A phenylalanine flanked by aspartates stood out on one loop of the target, Arabidopsis thaliana homoarginine-6-hydroxylase 2-ODD-C23.2. A second loop, carrying serine, proline, tyrosine and several charged residues, made up much of the rest of the site.

The target sequence was: MVIYHRKVVFTYVRAKRFYHFLNIEMVTDFKSLLPVIDISPLLAKCDDFDMAEDAGVVEVVGKLDRACRDVGFFYVIGHGISDDLINKVKEMTHQFFELPYEEKLKIKITPTAGYRGYQRIGVNFTSGKQDMHEAIDCYREFKQGKHGDIGKVLEGPNQWPGNPQEYKDLMEKYIKLCTDLSRNILRGISLALGGSPYEFEGKMLRDPFWVMRIIGYPGVNQENVIGCGAHTDYGLLTLINQDDDKTALQVKNVDGDWIPAIPIPGSFICNIGDMLTILSNGVYQSTLHKVINNSPKYRVCVAFFYETNFEAEVEPLDIFKEKHPRKETSQVAKRVVYGQHLINKVLTTFANLVENS

The binder, an 88-residue helical miniprotein, started as: SEELIKQAEWLLLEVKYLILEARMLMEQGDLEEARRLLQEATELINKAQEIVDRALKLNPDSEEAKRLLEEVKKLIDRLEQLLEEIKN

Folding the sequences together gives this model.
């Protein structure tokens, strides 16, 4: 733990020294770097009724507010998830993607598998352009009939790899930890917006759906290969666990520039999604990001998406409409049924997969 | 036991929301409605405690159930404080 904490601090110190060397001090203010937020003070108090008054929580909340108003992306350290678990998730994912193609196809995505499973390289498109990655799509499992006709297409178990043998157990443990971490970060974000800690845990938000995309980017010998085209995430919060030896994720900042999300070992990259934009009444904006691959090395990324309840009708929360009223005429008030949006995306993605097979 | 832990977590979250809403009502001077919400929260926390006790009976080493029991105790103390603050 101390070694990994020192690596994160060392990387940050190197960046500060570089700007100081160029005699570009206070003016630069690190606009080309993503914020690094130690959330351990938040986690220490996140279950306490008086968390909003704790000085450590107040400091973290201020950092979350600035990050979410600015770039919408930040590194999370002090999250309490062990480096061993974070690395083992990536190591076992590498082992699965290294298997022969025929072995990976044993868990291929199909409608009868609930649109869960493996997708080969080249079948995913973003904005009409092919994404050079392979993936496993996983969704929260739920009881048959729970989400009515809308949810029928996603019924059934996830298709976990049998090789490596421990993969399912590892990932289910990881998913629980990511769910808890996301919930606690969202308590900080709720405070940052001026609400109670629990605004994102109301009746339609307290039983969150989740999505996990387990992504492999093949090595390339060309420059600027699109691993994943520019997009925003559609849930509340995304936790990204990525390989730490190459920078491929790029994030669009408020000035319209693409900046690199340089991997920091032991951290998560965290960003906000479209449903949070709606719920916050537009105060926090989901952020365009893409993956551009320039490396001959295979690279994995495990993305966990913390969402609303499946059946949630998502609209701006009243407290945030009151605290952050819109000053100009906005277009039509946005009400989104999360599950319907998810199903539409799933069906469109699969239709494109079939067309391009 | 995993189902019991989830049930307790959901009940505790509902208790937290009832307490928050009651505090807002107390600040607005609506003490009768605040008392009703705190009484409902008390019923739910007692139910949650029973569920956590059952989870611990099935798996005494469950760290999740131990954490929930501690949270139940904290919420009970908070409810008692608020009910005392409402006294006329």
């Amino acid at each position: 733990m101390v070694i990994y904490h020192r690596k994160v601090v060392f990387t940050y110190v190197r960046a500060k020294r570089f700007y100081h060397f160029l005699n570009i001090e206070m003016v630069t203010d690190f606009k080309s770097l993503l914020p690094v937020i130690d959330i351990s003070p938040l986690l220490a108090k996140c279950d306490d009724f008086d968390m909003a008054e704790d000085a450590g929580v107040v400091e973290v909340v201020g950092k979350l507010d600035r990050a979410c108003r600015d770039v919408g992306f930040f590194y999370v350290i002090g999250h309490g998830i062990s480096d061993d678990l974070i690395n083992k998730v990536k190591e076992m994912t590498h082992q699965f993607f290294e298997l022969p193609y025929e072995e990976k196809l044993k868990i291929k995505i199909t409608p009868t598998a609930g649109y869960r499973g493996y997708q080969r390289i080249g079948v995913n498109f973003t904005s009409g352009k092919q994404d050079m990655h392979e993936a496993i799509d996983c969704y929260r499992e739920f009881k048959q009939g729970k989400h009515g006709d809308i949810g029928k297409v996603l019924e059934g178990p996830n298709q976990w790899p049998g090789n490596p043998q421990e993969y399912k157990d590892l990932m289910e443990k990881y998913i629980k930890l990511c769910t808890d971490l996301s919930r606690n970060i969202l308590r900080g974000i709720s405070l940052a917006l001026g609400g109670s800690p629990y605004e994102f845990e109301g009746k339609m938000l307290r039983d969150p759906f989740w999505v996990m995309r387990i992504i492999g980017y093949p090595g390339v010998n060309q420059e600027n290969v699109i691993g994943c085209g520019a997009h925003t995430d559609y849930g509340l919060l995304t936790l990204i666990n990525q390989d730490d030896d190459k920078t491929a994720l790029q994030v669009k900042n408020v000035d319209g520039d693409w900046i690199p999300a340089i991997p920091i070992p032991g951290s998560f990259i965290c960003n906000i999604g479209d449903m949070l934009t709606i719920l916050s009444n537009g105060v926090y904006q989901s952020t365009l990001h893409k993956v551009i691959n320039n490396s001959p090395k295979y690279r994995v990324c495990v993305a966990f998406f913390y969402e609303t309840n499946f059946e949630a009708e998502v609209e701006p929360l009243d407290i945030f409409k009151e605290k952050h009223p819109r000053k100009e005429t906005s277009q039509v008030a946005k009400r989104v049924v999360y599950g319907q949006h998810l199903i539409n995306k799933v069906l469109t993605t699969f239709a494109n997969l079939v067309e391009n097979s | 036991s995993e189902e019991l832990i989830k049930q307790a977590e959901w009940l505790l979250l509902e208790v937290k929301y009832l307490i928050l809403e009651a505090r807002m009502l107390m600040e607005q001077g609506d003490l009768e409605e605040a008392r009703r919400l705190l009484q409902e929260a008390t019923e739910l926390i007692n139910k949650a405690q029973e569920i956590v006790d059952r989870a611990l009976k099935l798996n005494p080493d469950s760290e999740e159930a131990k954490r929930l029991l501690e949270e139940v105790k904290k919420l009970i103390d908070r409810l008692e404080q608020l009910l005392e603050e409402i006294k006329n």

All structures and binding changes here came from computational modelling, and none was measured. Each candidate was built on the best design so far, called the working design.

The first candidate carried L20Y, in binder helix 1. Relative to the start, it greatly strengthened the predicted association. The starting binder could not be placed reliably on the target, whereas Tyr20 now rested against target Ser196 and Pro197. Aromatic rings sit well on proline, which plausibly gave the helix a foothold. This became the working design.

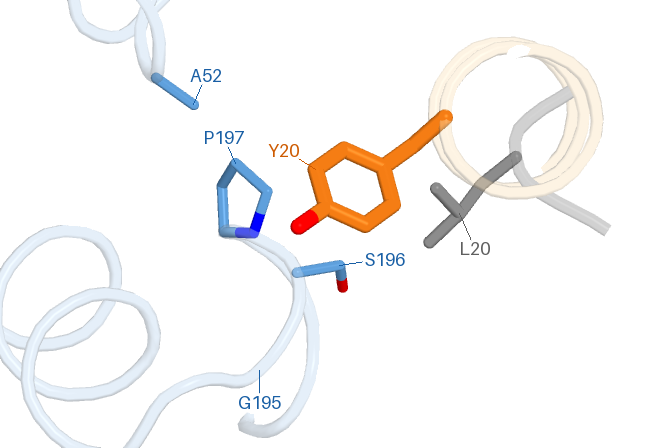
L20Y beside target Ala52, Gly195, Ser196 and Pro197, with the old side chain gray, the new one orange and target residues blue. Here and below, any dashes link polar atoms that lie close in one sampled model; only those that persist from model to model count as bonds in the text.

Next came I19L with Y20F, both in helix 1. According to the prediction, this candidate bound slightly worse than the working design. Leu19 reached target Phe49, where Ile19 had made no lasting contact, but binder Leu75 lost its hold on that ring. Phe20 kept the tyrosine's partners. Either the exchange at Phe49 or the missing hydroxyl could have been responsible, and neither edit was kept.

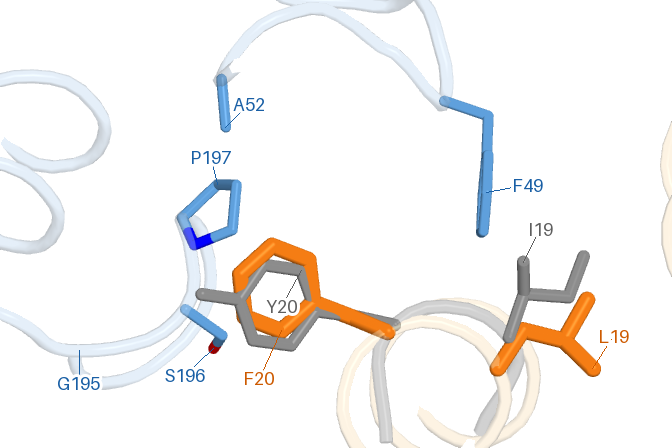
I19L and Y20F with target Phe49, Ser196 and Pro197.

Scoring Y17F with Y20F suggested poorer binding. On helix 1, Tyr17 had lain against target Ser196 and Tyr198, while Phe17 met Tyr198, Glu199 and Gly202. Position 20 kept its contacts. Hydroxyls may have suited this fairly polar loop better than bare rings, though the two losses could not be separated. Both tyrosines stayed.

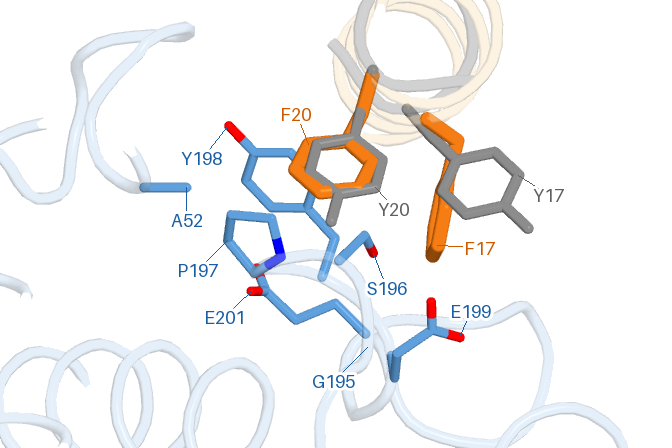
Y17F and Y20F with target Ser196, Pro197, Tyr198 and Glu199.

What K16R with Y20F did, basically, was leave predicted binding about as it was. Lys16, in helix 1, had touched target Tyr198 while sitting near the similarly charged Arg187. Arg16 kept Tyr198, added Phe49 and hydrogen-bonded to the backbone of target Asp47. Phe20 stayed on the serine and proline. Elsewhere, binder Lys74 gained target Phe49 and binder Leu13 lost target Arg206. With no net gain, the pair was set aside.

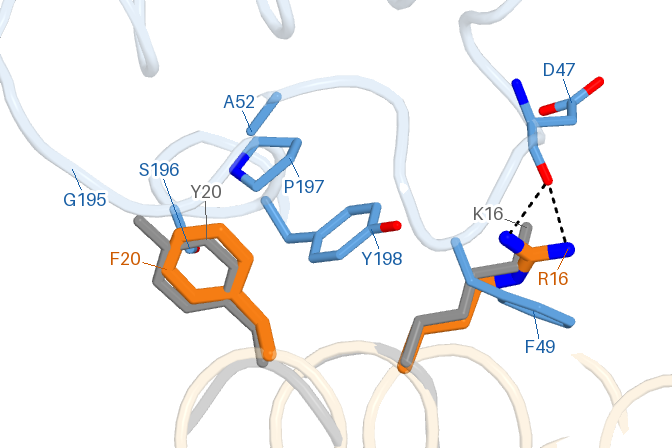
K16R and Y20F with target Asp47, Phe49, Pro197 and Tyr198.

Pairing Y20F with R67Y, in helix 3, weakened the modelled association. Neither residue at binder position 67 engaged the target steadily, Phe20 held the same partners as Tyr20, and binder Lys16 no longer lay near target Arg187. These contacts did not explain the decline. The working design stood.

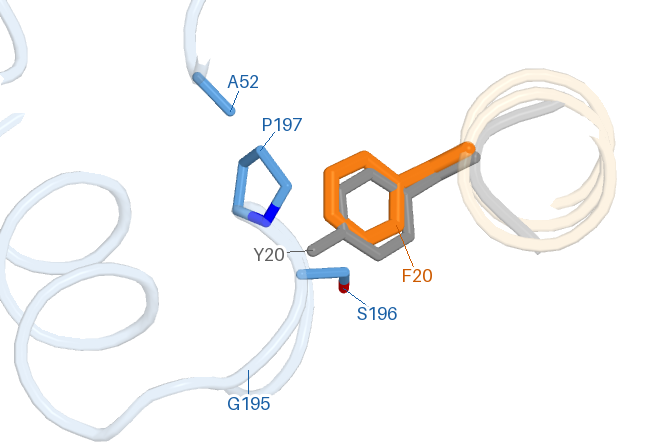
Y20F with target Ala52, Gly195, Ser196 and Pro197.

The candidate with K6E and Y20F was predicted to bind far worse. Lys6, early in helix 1, had only grazed target Asp207, yet after the edits the binder had no dependable placement. Since other Phe20 candidates had stayed docked, repulsion between Glu6 and Asp207 was a reasonable suspicion, although K6E was never tried alone. Both edits were dropped.

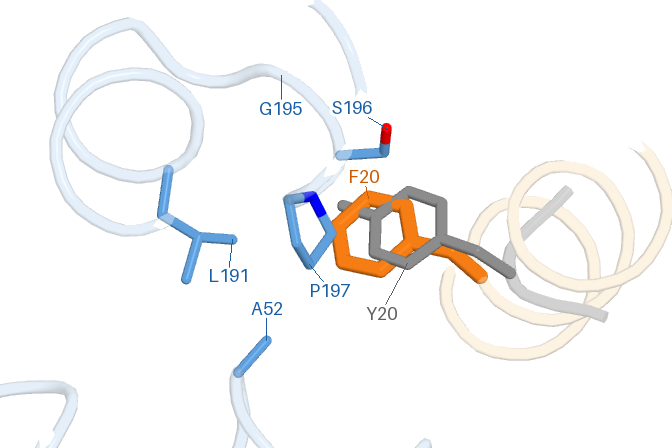
Y20F with target Ala52, Leu191, Ser196 and Pro197.

Scoring K16R with E21Y suggested far better binding. Arg16 again bonded to the backbone of target Asp47 and lay against Phe49 and Tyr198. Further along helix 1, Glu21 had faced another acid, target Glu199. Tyr21 instead hydrogen-bonded to Glu199 and to the backbone of Ser196, against which it also rested. Binder Lys6 gained a salt bridge to target Asp207, while binder Leu13 and Tyr17 let go of target Arg206 and Ser196, respectively. Trading repulsion for hydrogen bonds probably helped, but the gain belonged to the pair, and both entered the working design.

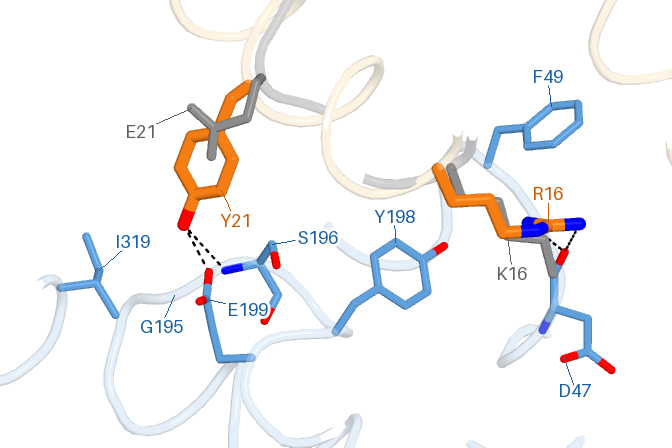
K16R and E21Y with target Asp47, Phe49, Ser196, Tyr198 and Glu199.

E3Y, at the start of helix 1, left computed binding essentially as it was. Glu3 had brushed target Lys143, and Tyr3 found no regular partner. Binder Lys6 lost both its bridge to target Asp207 and its unfavorable closeness to target Arg140, changes that may have cancelled. The edit was not kept.

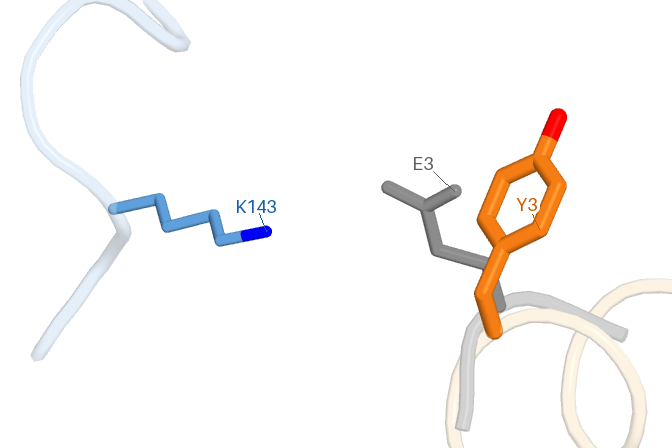
E3Y with target Lys143.

Relative to the working design, R16K, Y20F and Y21W together weakened the predicted association. Lys16 retained target Phe49 and Tyr198 but gave up the Asp47 bond and sat near Arg187. Phe20 kept its neighbors. Trp21 leaned on target Gly195, Ser196 and Ile319 without the tyrosine's hydrogen bonds. Although binder Tyr17 regained Ser196, salt bridges vanished from binder Lys6 to target Asp207 and from binder Arg23 and Arg78 to target Asp50. Extra packing apparently could not replace the polar contacts, and the candidate was discarded.

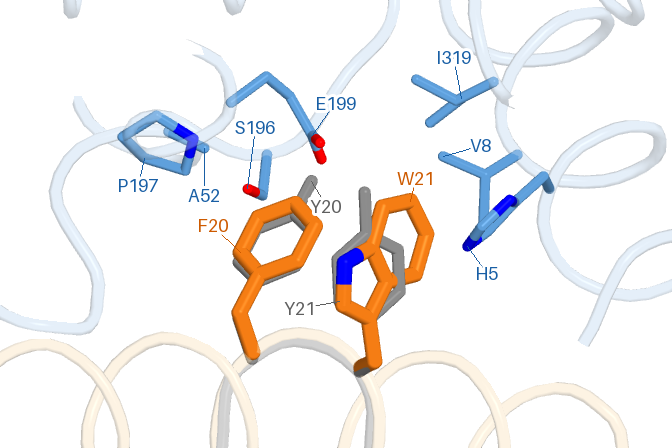
Y20F and Y21W, with the old binder laid onto the new pose, near target Ser196, Pro197, Glu199 and Ile319.

According to the prediction, the candidate with E14D and Y20W bound about as well as the working design. On helix 1, Asp14 formed a salt bridge with target Arg206, where Glu14 had been unengaged. The larger Trp20 added target Ala52 and Leu191 to Ser196 and Pro197. Binder Leu13 regained Arg206, and binder Glu27 no longer sat near target Glu53. Why these seemingly favorable changes brought no benefit was unclear, and neither edit was adopted.

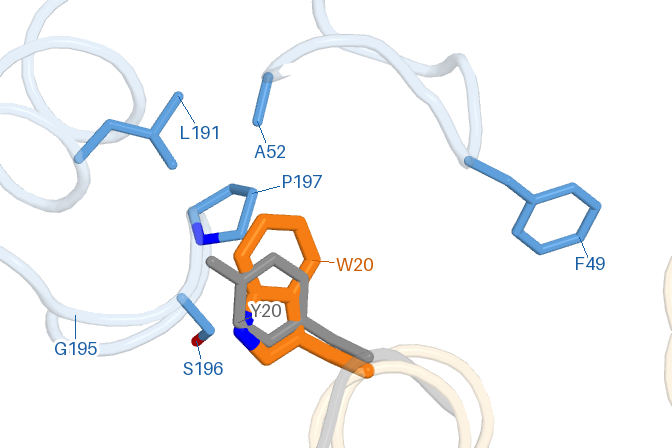
Y20W with target Ala52, Leu191, Ser196 and Pro197.

Scoring E14D with R16K suggested roughly unchanged binding. Asp14 again paired with target Arg206, while Lys16 lost the bond to target Asp47 and approached Arg187. Binder Glu3 bridged to target Lys143, and binder Tyr17 and Tyr21 met target Tyr4. However, binder Lys6 left target Asp207 and Arg140, and binder Arg23 lost target Asp50. Gains and losses perhaps balanced, and the working design remained.

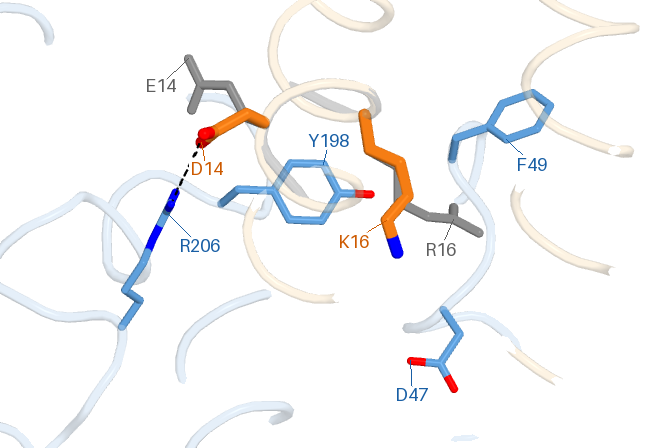
E14D and R16K, with the old binder laid onto the new pose, near target Asp47, Phe49, Tyr198 and Arg206.

What L13V with L75A did was boost predicted binding. In helix 1, Val13 kept the leucine's contact with target Glu201 and added Tyr198. In helix 3, Ala75 still touched target Phe49. Binder Ile19 now reached that ring too, and binder Arg16 gained a salt bridge to target Asp47, despite nearing Arg187. Smaller side chains may have let the helices settle closer, though neither edit was isolated. Both were carried forward.

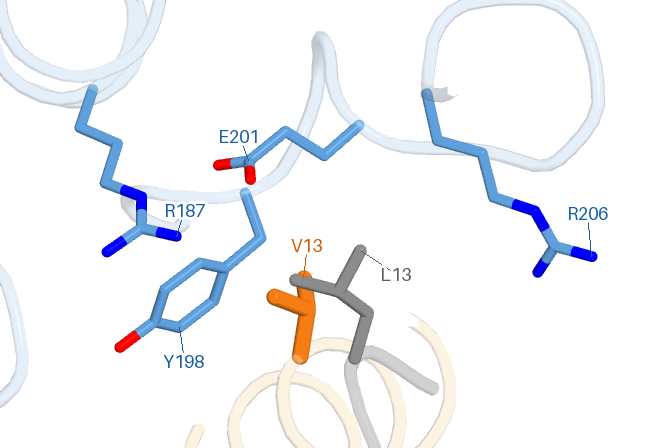
L13V with target Arg187, Tyr198, Glu201 and Arg206.

R16I with E71H greatly weakened the modelled association. Arg16 had tied together target Asp47, Phe49 and Tyr198, whereas Glu71, in helix 3, had only skimmed Asp47. Afterward no trustworthy binding arrangement emerged. Isoleucine lacks arginine's reach, charge and hydrogen-bonding groups, making it the likelier cause, but His71 could have contributed. Both were rejected.

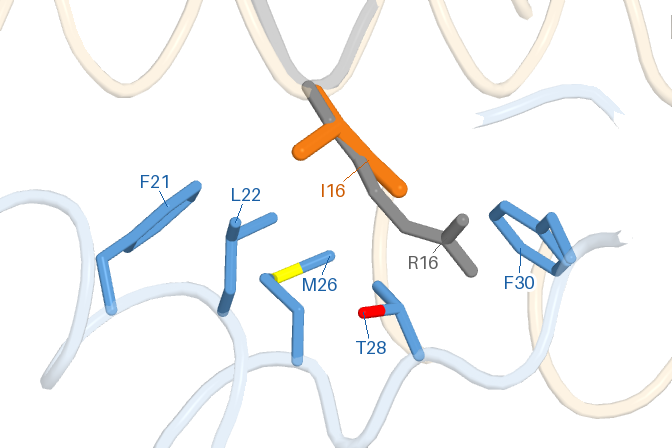
R16I, with the old binder laid onto the new pose, near target Phe21, Leu22, Met26, Thr28 and Phe30.

The K74V candidate was predicted to bind much like the working design. In helix 3, Val74 settled against target Phe49, which Lys74 had scarcely reached, and binder Lys6 no longer lay near target Arg140. The ring may already have been covered well enough. The edit was left out.

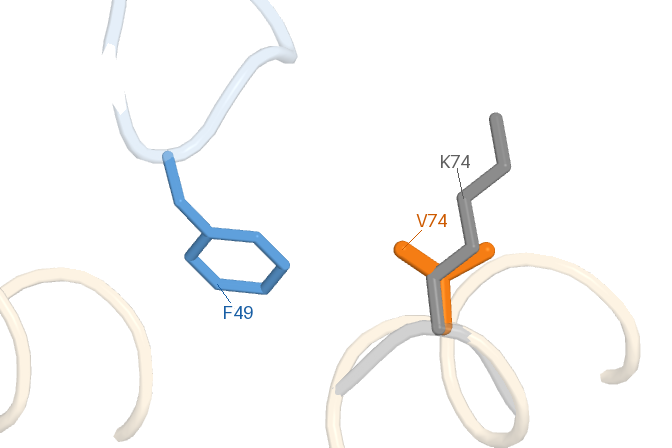
K74V with target Phe49.

The best design therefore carried L13V, K16R, L20Y, E21Y and L75A, with a confidently modelled interface and far better predicted binding than the start.

Its sequence was: SEELIKQAEWLLVEVRYLIYYARMLMEQGDLEEARRLLQEATELINKAQEIVDRALKLNPDSEEAKRLLEEVKKAIDRLEQLLEEIKN

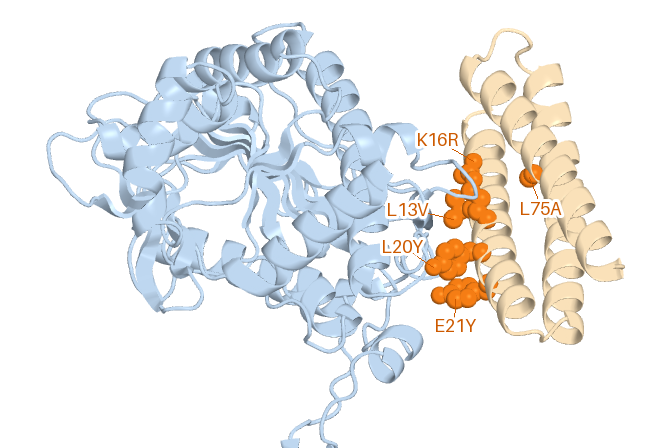
The final complex, with the target pale blue, the binder pale orange and side chains that differ from the start as orange spheres.

The predictions favored a first helix that laid aromatic rings along the target loop from Ser196 to Glu199: Tyr17 on Tyr198, Tyr20 on Ser196 and Pro197, and a hydrogen-bonding Tyr21 at Ser196 and Glu199. Tryptophan appeared tolerable at binder position 20. Around target Phe49 they favored binder Arg16, Ile19 and Ala75, with the arginine also holding Asp47, and the small Ala75 accompanied by a compact Val13 at target Tyr198 and Glu201. Binder Trp10 lay on target Arg206 and Asp207, and complementary charges completed the interface: binder Lys6 with Asp207, Arg23 with Asp50 and Glu53, Arg78 with Asp50, and Glu64 with Lys176. Judging from combined edits, the predictions argued against acids at binder positions 6 and 21, a short hydrophobic residue at 16, and stripping hydroxyls from the interface tyrosines.